# A nanobody against a Sulfobacillus truncated hemoglobin

The target was a group 1 truncated hemoglobin from Sulfobacillus.

Target sequence: MSYESTPTLYEKYGAAIDRVVSLFYQKVLDDKDLQPFFLGVNMDRQKKHMSAFITYALGGPNNYNGKNMEAAHRKLKITDHHFDAVSKHLSDSLEQFSVEDSDRMIILSTIERLREAIVGV

Starting nanobody, numbered sequentially along the chain: QVQLVESGGGLVQPGGSLRLSCVASGFTQSSSMVNWFRQAPGKEREFVAGVLGHNGGKYYADSVKGRFTVSRDDAKNTVYLQMNSLKPEDTGVYYCKRFSGRGSPDLWGQGTQVTVSS

This is the structural model for those sequences.
């Protein structure tokens, strides 16, 4: 089988998504500023939601529901500091799985577009 | 008026250094993801370096890692690109881009020319 085109991000990294998400939540739950948001939360469900979101961000199958991100974060009082910490944990997790920096930029820019829907709502 | 303005480009010999600035006006960019891109003649824009929001991570294309450093100065509403050990292949127009959230388009600067030549 011969390919002449550059693979999509999902073709490059899709097999690692679940492991990246597991590492991401390990970092988040170890972060004292972020831990309180997850008290009593079903983490298996959170990992599935995040895996679906990252799959969508990589250009893979769109299993992400598209549910209103603002409604999902209403009353959590998330600040820019919290958002930046989450973004950094994701960036670090992607780097640990050897995701190239230019590909990380694409993933992180997709996350960044959610800031206004999440912060201060 | 919201805009980004790059400056600090110029002509430099191989091995030299330049510091580029990306100054925001009409908005505060400390909470924004800002990336530097460059475009050589006849080529597409390519990613160079970026910084996540305030105190976020920094990341670099492989071709510039170890030579370029991105930083931000929130007091001056400015993102910097320090370019050391410059090579002829670094020649191009350098642009900064701010990623926007809901309802606003992404912003690009007008670009600043960097020429690395003997």
């Amino acid at each position: 089988m011969s390919y002449e085109s550059t693979p999509t991000l999902y073709e490059k990294y899709g097999a690692a998504i679940d492991r990246v998400v597991s590492l991401f939540y390990q970092k988040v739950l170890d972060d004292k500023d972020l831990q309180p948001f997850f008290l009593g939360v079903n983490m298996d469900r959170q990992k599935k939601h995040m895996s679906a979101f990252i799959t969508y961000a990589l250009g893979g199958p769109n299993n992400y529901n598209g549910k209103n991100m603002e409604a999902a974060h209403r009353k959590l009082k998330i600040t820019d500091h919290h958002f930046d910490a989450v973004s950094k944990h994701l960036s670090d997790s992607l780097e640990q799985f050897s995701v190239e920096d230019s590909d990380r930029m694409i993933i992180l820019s997709t996350i960044e577009r959610l800031r206004e829907a999440i912060v201060g709502v | 008026q919201v805009q980004l303005v790059e400056s600090g480009g110029g002509l430099v010999q191989p091995g030299g250094s330049l510091r580029l600035s990306c100054v925001a006006s009409g908005f505060t960019q400390s909470s924004s993801m800002v990336n530097w891109f460059r475009q050589a003649p006849g080529k597409e824009r390519e990613f160079v370096a970026g910084v996540l929001g305030h105190n976020g991570g920094k990341y670099y294309a492989d071709s510039v890692k170890g030579r370029f450093t991105v930083s931000r100065d929130d007091a001056k509403n400015t993102v910097y690109l320090q370019m050391n050990s410059l090579k002829p292949e670094d020649t191009g127009v350098y642009y900064c881009k701010r990623f926007s959230g809901r309802g606003s388009p992404d912003l690009w600067g007008q670009g600043t020319q960097v020429t690395v030549s003997s």

All structures and binding effects described here were predicted by computation, and none should be taken as an experimental result.

## Binder position 57 and the neighboring loops

The first candidate combined G57F in CDR2 with R102K in CDR3, and scored far below the starting design. Binder G57 had only grazed target K88, while binder R102 had lain loosely against target E70, R113, E116 and A117. The candidate could not be placed with confidence, so neither the added ring nor the shorter basic side chain could be singled out.

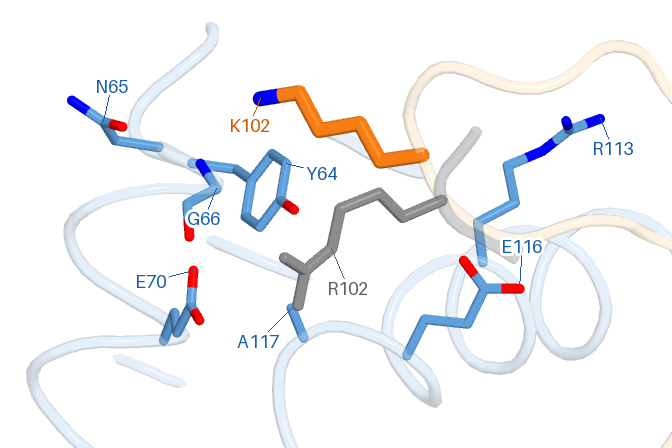
R102K near target E70, R113, E116 and A117, with the old side chain gray, the new one orange and target residues blue. The close-ups each come from a single predicted structure, whose polar contacts are dashed; a bond that most other predictions lack is treated as absent in the text.

G57R on its own was computed to be strongly unfavorable, with no reliable binding mode. The faint contact with target K88 did little to explain this. Glycine allows tight spacing and backbone angles that other residues resist, and CDR2 may have depended on either.

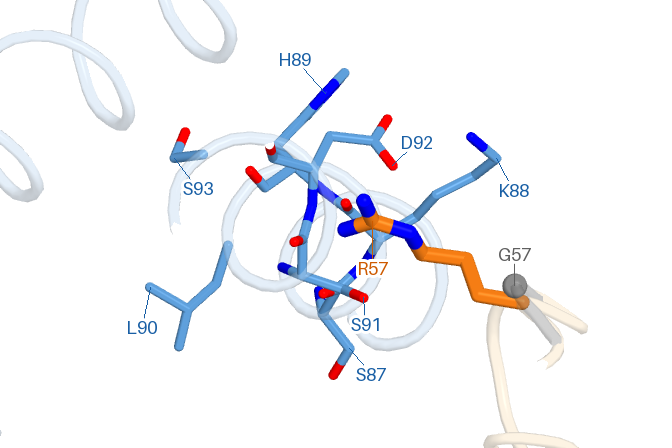
G57R laid onto the earlier design's pose, near target S87, K88 and S91.

Pairing M33I in CDR1 with G101K in CDR3 gave a candidate that scored well below the start and had no dependable pose. Binder M33 had packed against target L108, S109 and E112, with a backbone hydrogen bond to E112, whereas binder G101 had just brushed target R113 and E116. A shorter, branched isoleucine might fit that helix less well than a flexible methionine, but the pair left this unproven.

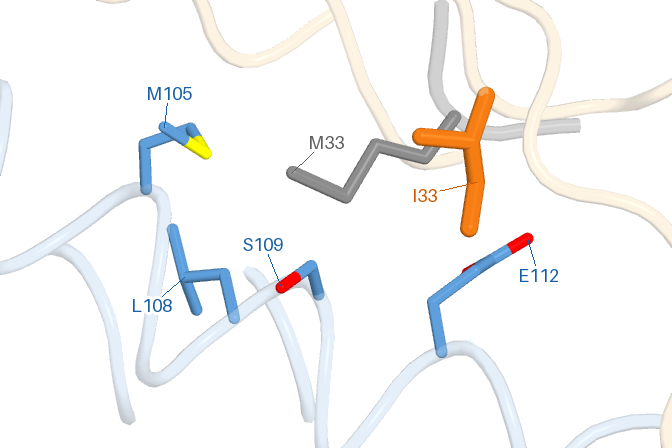
M33I superposed on the earlier design's pose, with target M105, L108, S109 and E112.

Next came G57E, which also scored far below the start. Glutamate might have paired with target K88, yet no convincing complex emerged. Since both charges had fared badly here, the likelier problem was the loss of glycine itself.

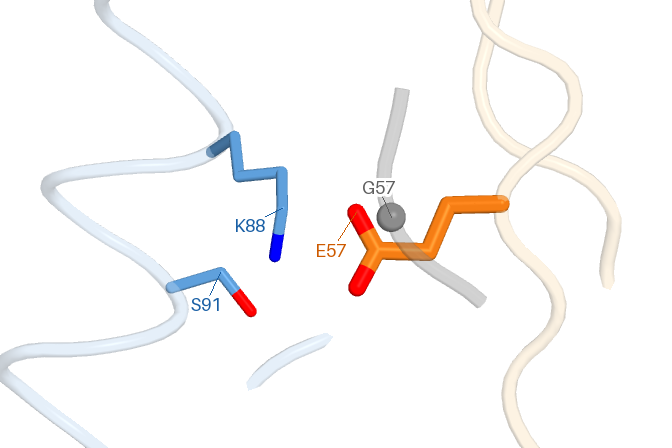
G57E beside target K88 and S91.

## Polar contacts around the rim

The adjacent CDR1 swaps S31N and S32Y were together computed to be highly unfavorable. Binder S31 had made a backbone hydrogen bond to target R115, and S32 had scarcely reached target E112. Such a bond needs no particular side chain, so the larger residues may have disturbed the loop, although the pose was too uncertain to tell.

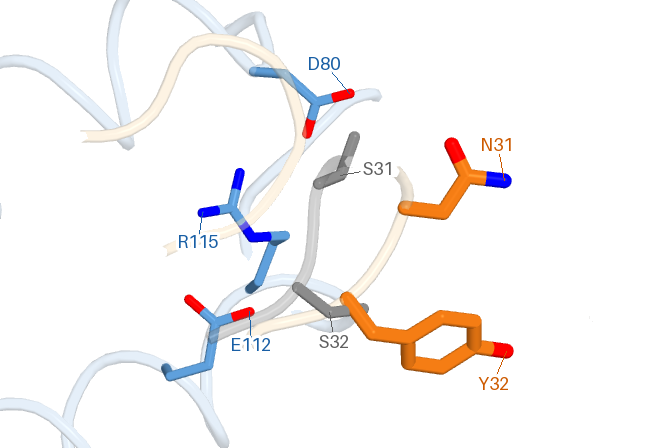
S31N and S32Y with target D80, E112 and R115.

A candidate carrying H54N and D106I scored far below the start, without a trustworthy placement. Binder H54 in CDR2 had hydrogen-bonded through its backbone to target D84, and binder D106 in CDR3 had formed a salt bridge with target R113. Isoleucine cannot make that bridge, a plausible cost, though the asparagine may have contributed too.

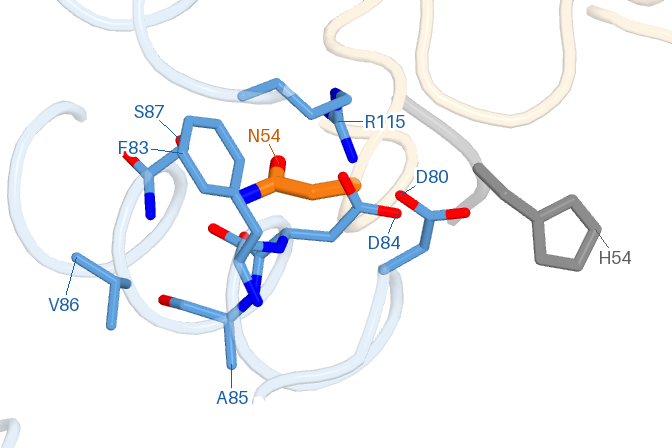
H54N laid onto the earlier design's pose, near target D80, D84 and S87.

G53E with R102H was likewise computed to be very unfavorable, and its docking was unresolved. Binder G53 had sat lightly against target D84 and R115, where a glutamate could crowd CDR2 or repel the aspartate. Histidine would also give up most of binder R102's charge near target E70 and E116. Either change could have mattered.

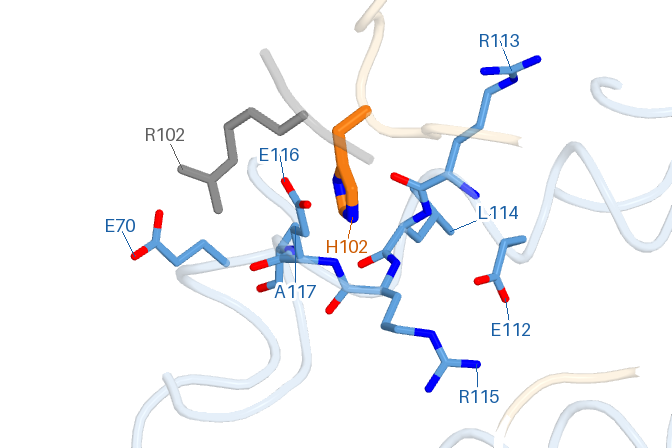
R102H superposed on the earlier design's pose, with target E70, R113, E116 and A117.

Tried alone, R102N scored far below the start and yielded no credible pose. The arginine's contacts had all been light, so they did not account for so large a drop. Its reach and its charge near target E70 and E116 may have counted, as no replacement tried here preserved both.

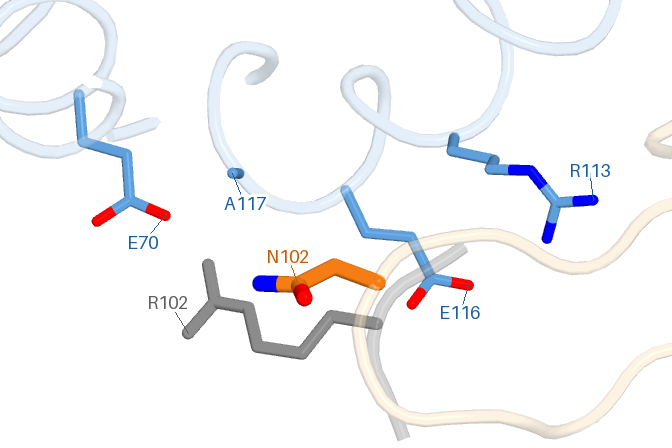
R102N near target E70, R113, E116 and A117.

## Along the target helix from M105 to E116

The combination of N35L and G101Q scored below the start. Binder L35 packed on target M105, which asparagine had only skimmed, while binder Q101 kept a slight contact with target E116 and none with R113. The pose shifted, and binder N55 gained a hydrogen bond to target D84. However, binder M33 lost its packing on target L108 and its backbone bond to E112, and binder F37 came off target M105. Those losses apparently outweighed the new contacts.

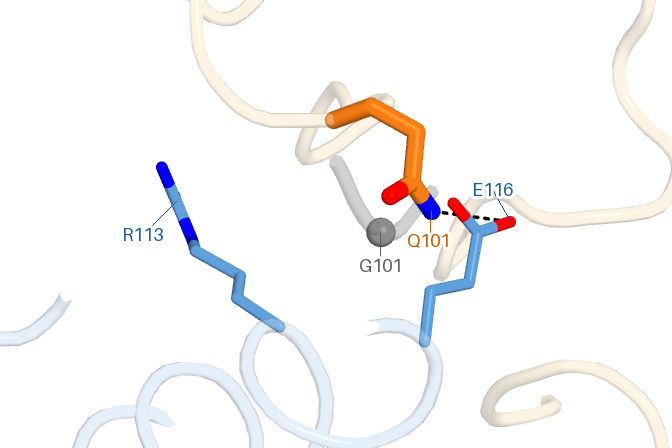
G101Q with target R113 and E116.

L52A together with F99Q was computed to be strongly unfavorable. Binder L52 had rested on target S87, K88 and L108, and binder F99 on target S109. Both swaps removed nonpolar surface from packing positions, which probably explained why no well-defined complex was found.

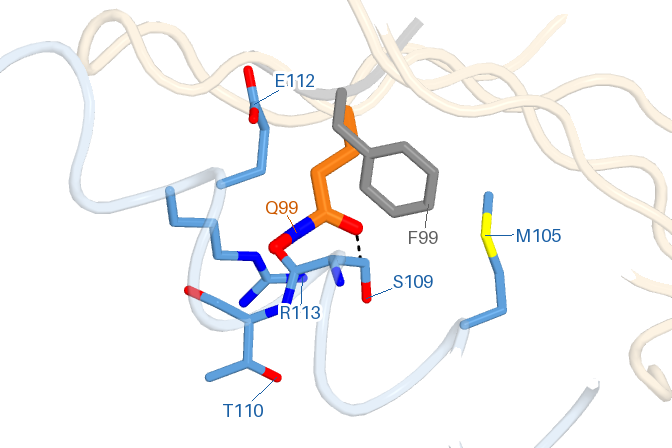
F99Q near target M105, S109, E112 and R113.

The single swap F99Y scored far below the start, again with an uncertain pose. It added only a hydroxyl to the ring that had lain on target S109. The site may have lacked room or a hydrogen-bonding partner for a polar group, which would also fit the glutamine result.

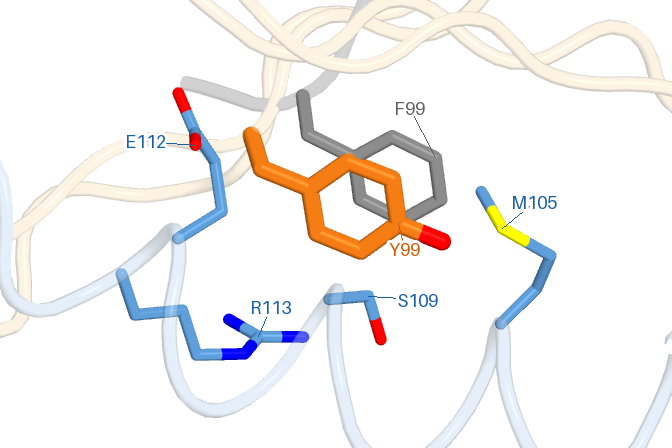
F99Y with target M105, S109, E112 and R113.

Two aromatic swaps in CDR3, G101F and D106Y, were jointly computed to be very unfavorable, and the nanobody could not be docked reliably. They put a ring where glycine had grazed target R113 and E116, and removed the carboxylate that had paired with R113. Losing that salt bridge was again a reasonable suspect, though not an isolated one.

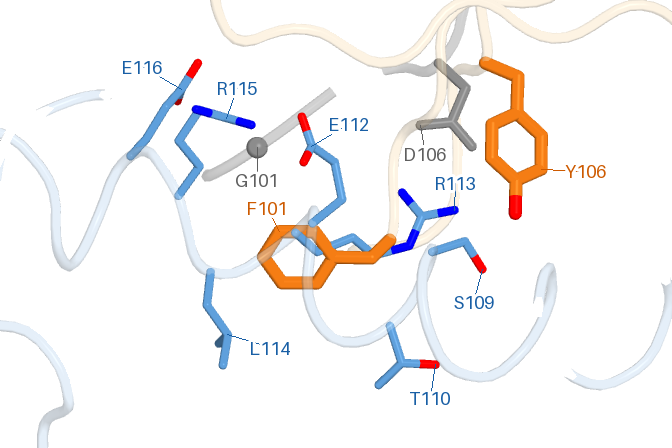
G101F and D106Y laid onto the earlier design's pose, near target S109, R113 and E116.

G101K by itself scored well below the start and gave no dependable binding mode. The glycine's slight contacts with target R113 and E116 offered no clear explanation. Because lysine alone was enough for a large drop, the earlier pairing with M33I said little about isoleucine.

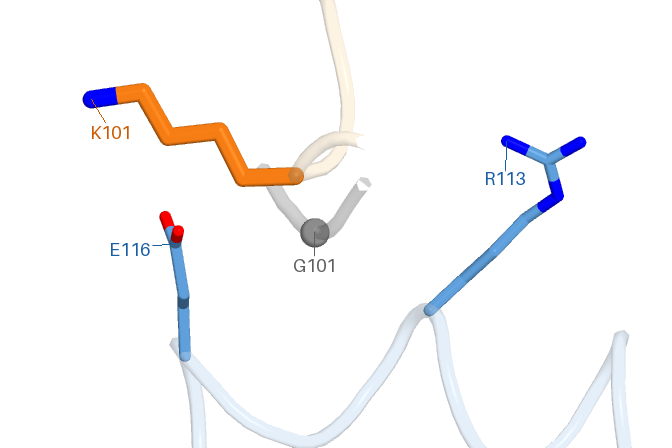
G101K beside target R113 and E116.

## The target surface around E116 and D84

S32R scored above the start and became the best design so far. Where the binder's serine had hardly touched target E112, arginine packed against target E116 and formed a salt bridge with it. The gain most likely came from a side chain long enough to carry a positive charge to that carboxylate. R32 was kept in the candidates that followed.

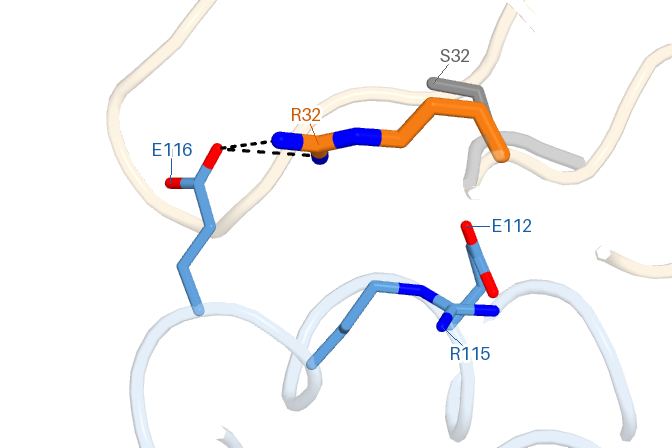
S32R with target E112, R115 and E116.

On that background, L52A plus G57R was computed to be far less favorable than the best design so far, with no convincing pose. Alanine would trim away binder L52's packing on target S87 and L108, while arginine replaced the glycine beside target K88. G57R had already been costly alone, so the alanine's share remained unknown.

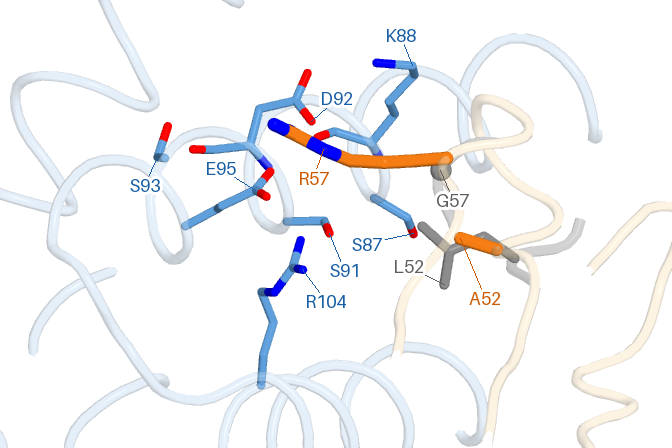
G57R and L52A superposed on the earlier design's pose, near target S87, K88, S91 and R104.

N35S with G101E scored far below the best design so far, and its placement was unreliable. The binder's original residues had made only glancing contacts, N35 with target M105 and G101 with target R113 and E116. Glutamate might have been repelled by E116, but it could equally have paired with R113, so the contacts did not settle the cause.

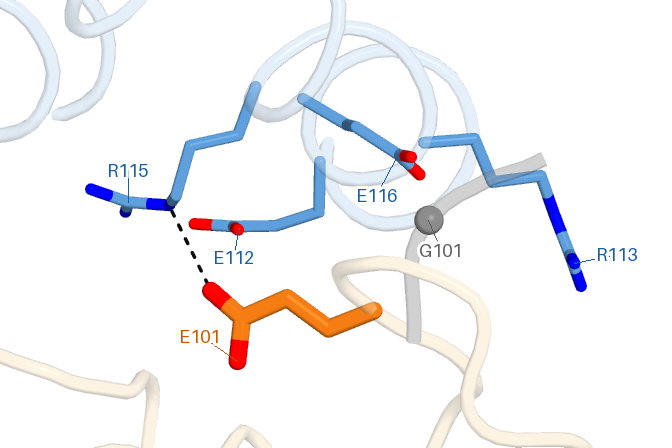
G101E with target E112, R113, R115 and E116.

H54Y combined with G101R was computed to be favorable, and this candidate became the best design so far. Binder Y54 packed on target D84 in place of the histidine's backbone hydrogen bond, while binder R101 only brushed target R113, E116 and A117. The broader ring may have covered the helix better, but neither swap was tried alone. The light contacts did not explain why arginine was accommodated here when lysine had not been.

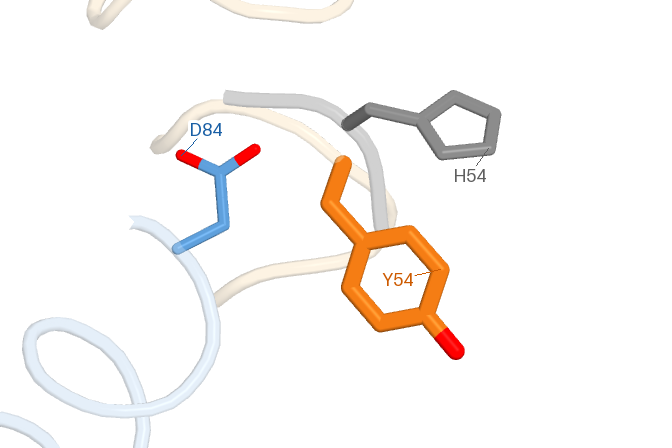
H54Y against target D84.

## The resulting interface

The best design overall carried S32R, H54Y and G101R. It scored far above the start, although confidence in its predicted interface was only moderate.

Final nanobody sequence: QVQLVESGGGLVQPGGSLRLSCVASGFTQSSRMVNWFRQAPGKEREFVAGVLGYNGGKYYADSVKGRFTVSRDDAKNTVYLQMNSLKPEDTGVYYCKRFSRRGSPDLWGQGTQVTVSS

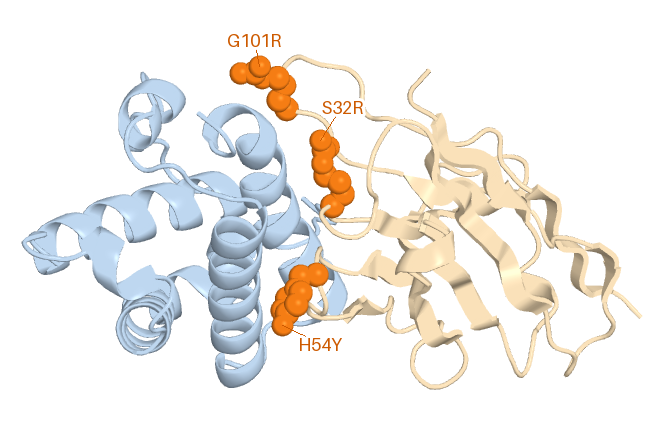
The whole final complex, with the target pale blue, the binder pale orange and side chains that differ from the start as orange spheres.

The predictions favored nonpolar and aromatic side chains across the target's helices. Binder M33 covered target M105, L108, S109 and E112, with binder L52 on target S87 and L108, and F99 on target S109 and R113. Binder F47 and N35 met target M105, Y59 lay on target D101, R104 and L108, and Y54 rested on target D84.

Around that packing, they favored long basic residues at binder positions 32 and 102 and an acid at 106. R32 paired with target E116 despite the nearby like charge of target R115, R102 hydrogen-bonded to target Y56, and D106 paired with target R113. Framework K65 added a salt bridge to target D101. Backbone hydrogen bonds from binder S31, M33, Y60 and S100 reached target R115, E112, D101 and R113, respectively.

The clearest things to avoid, on the evidence of single swaps, were replacing binder G57, adding a hydroxyl to F99, putting asparagine at 102 and putting lysine at 101. Paired swaps also argued, less firmly, against shrinking binder L52 or removing the charge of D106. The predictions supported Y54 and R101 as a pair, so they would be best kept together.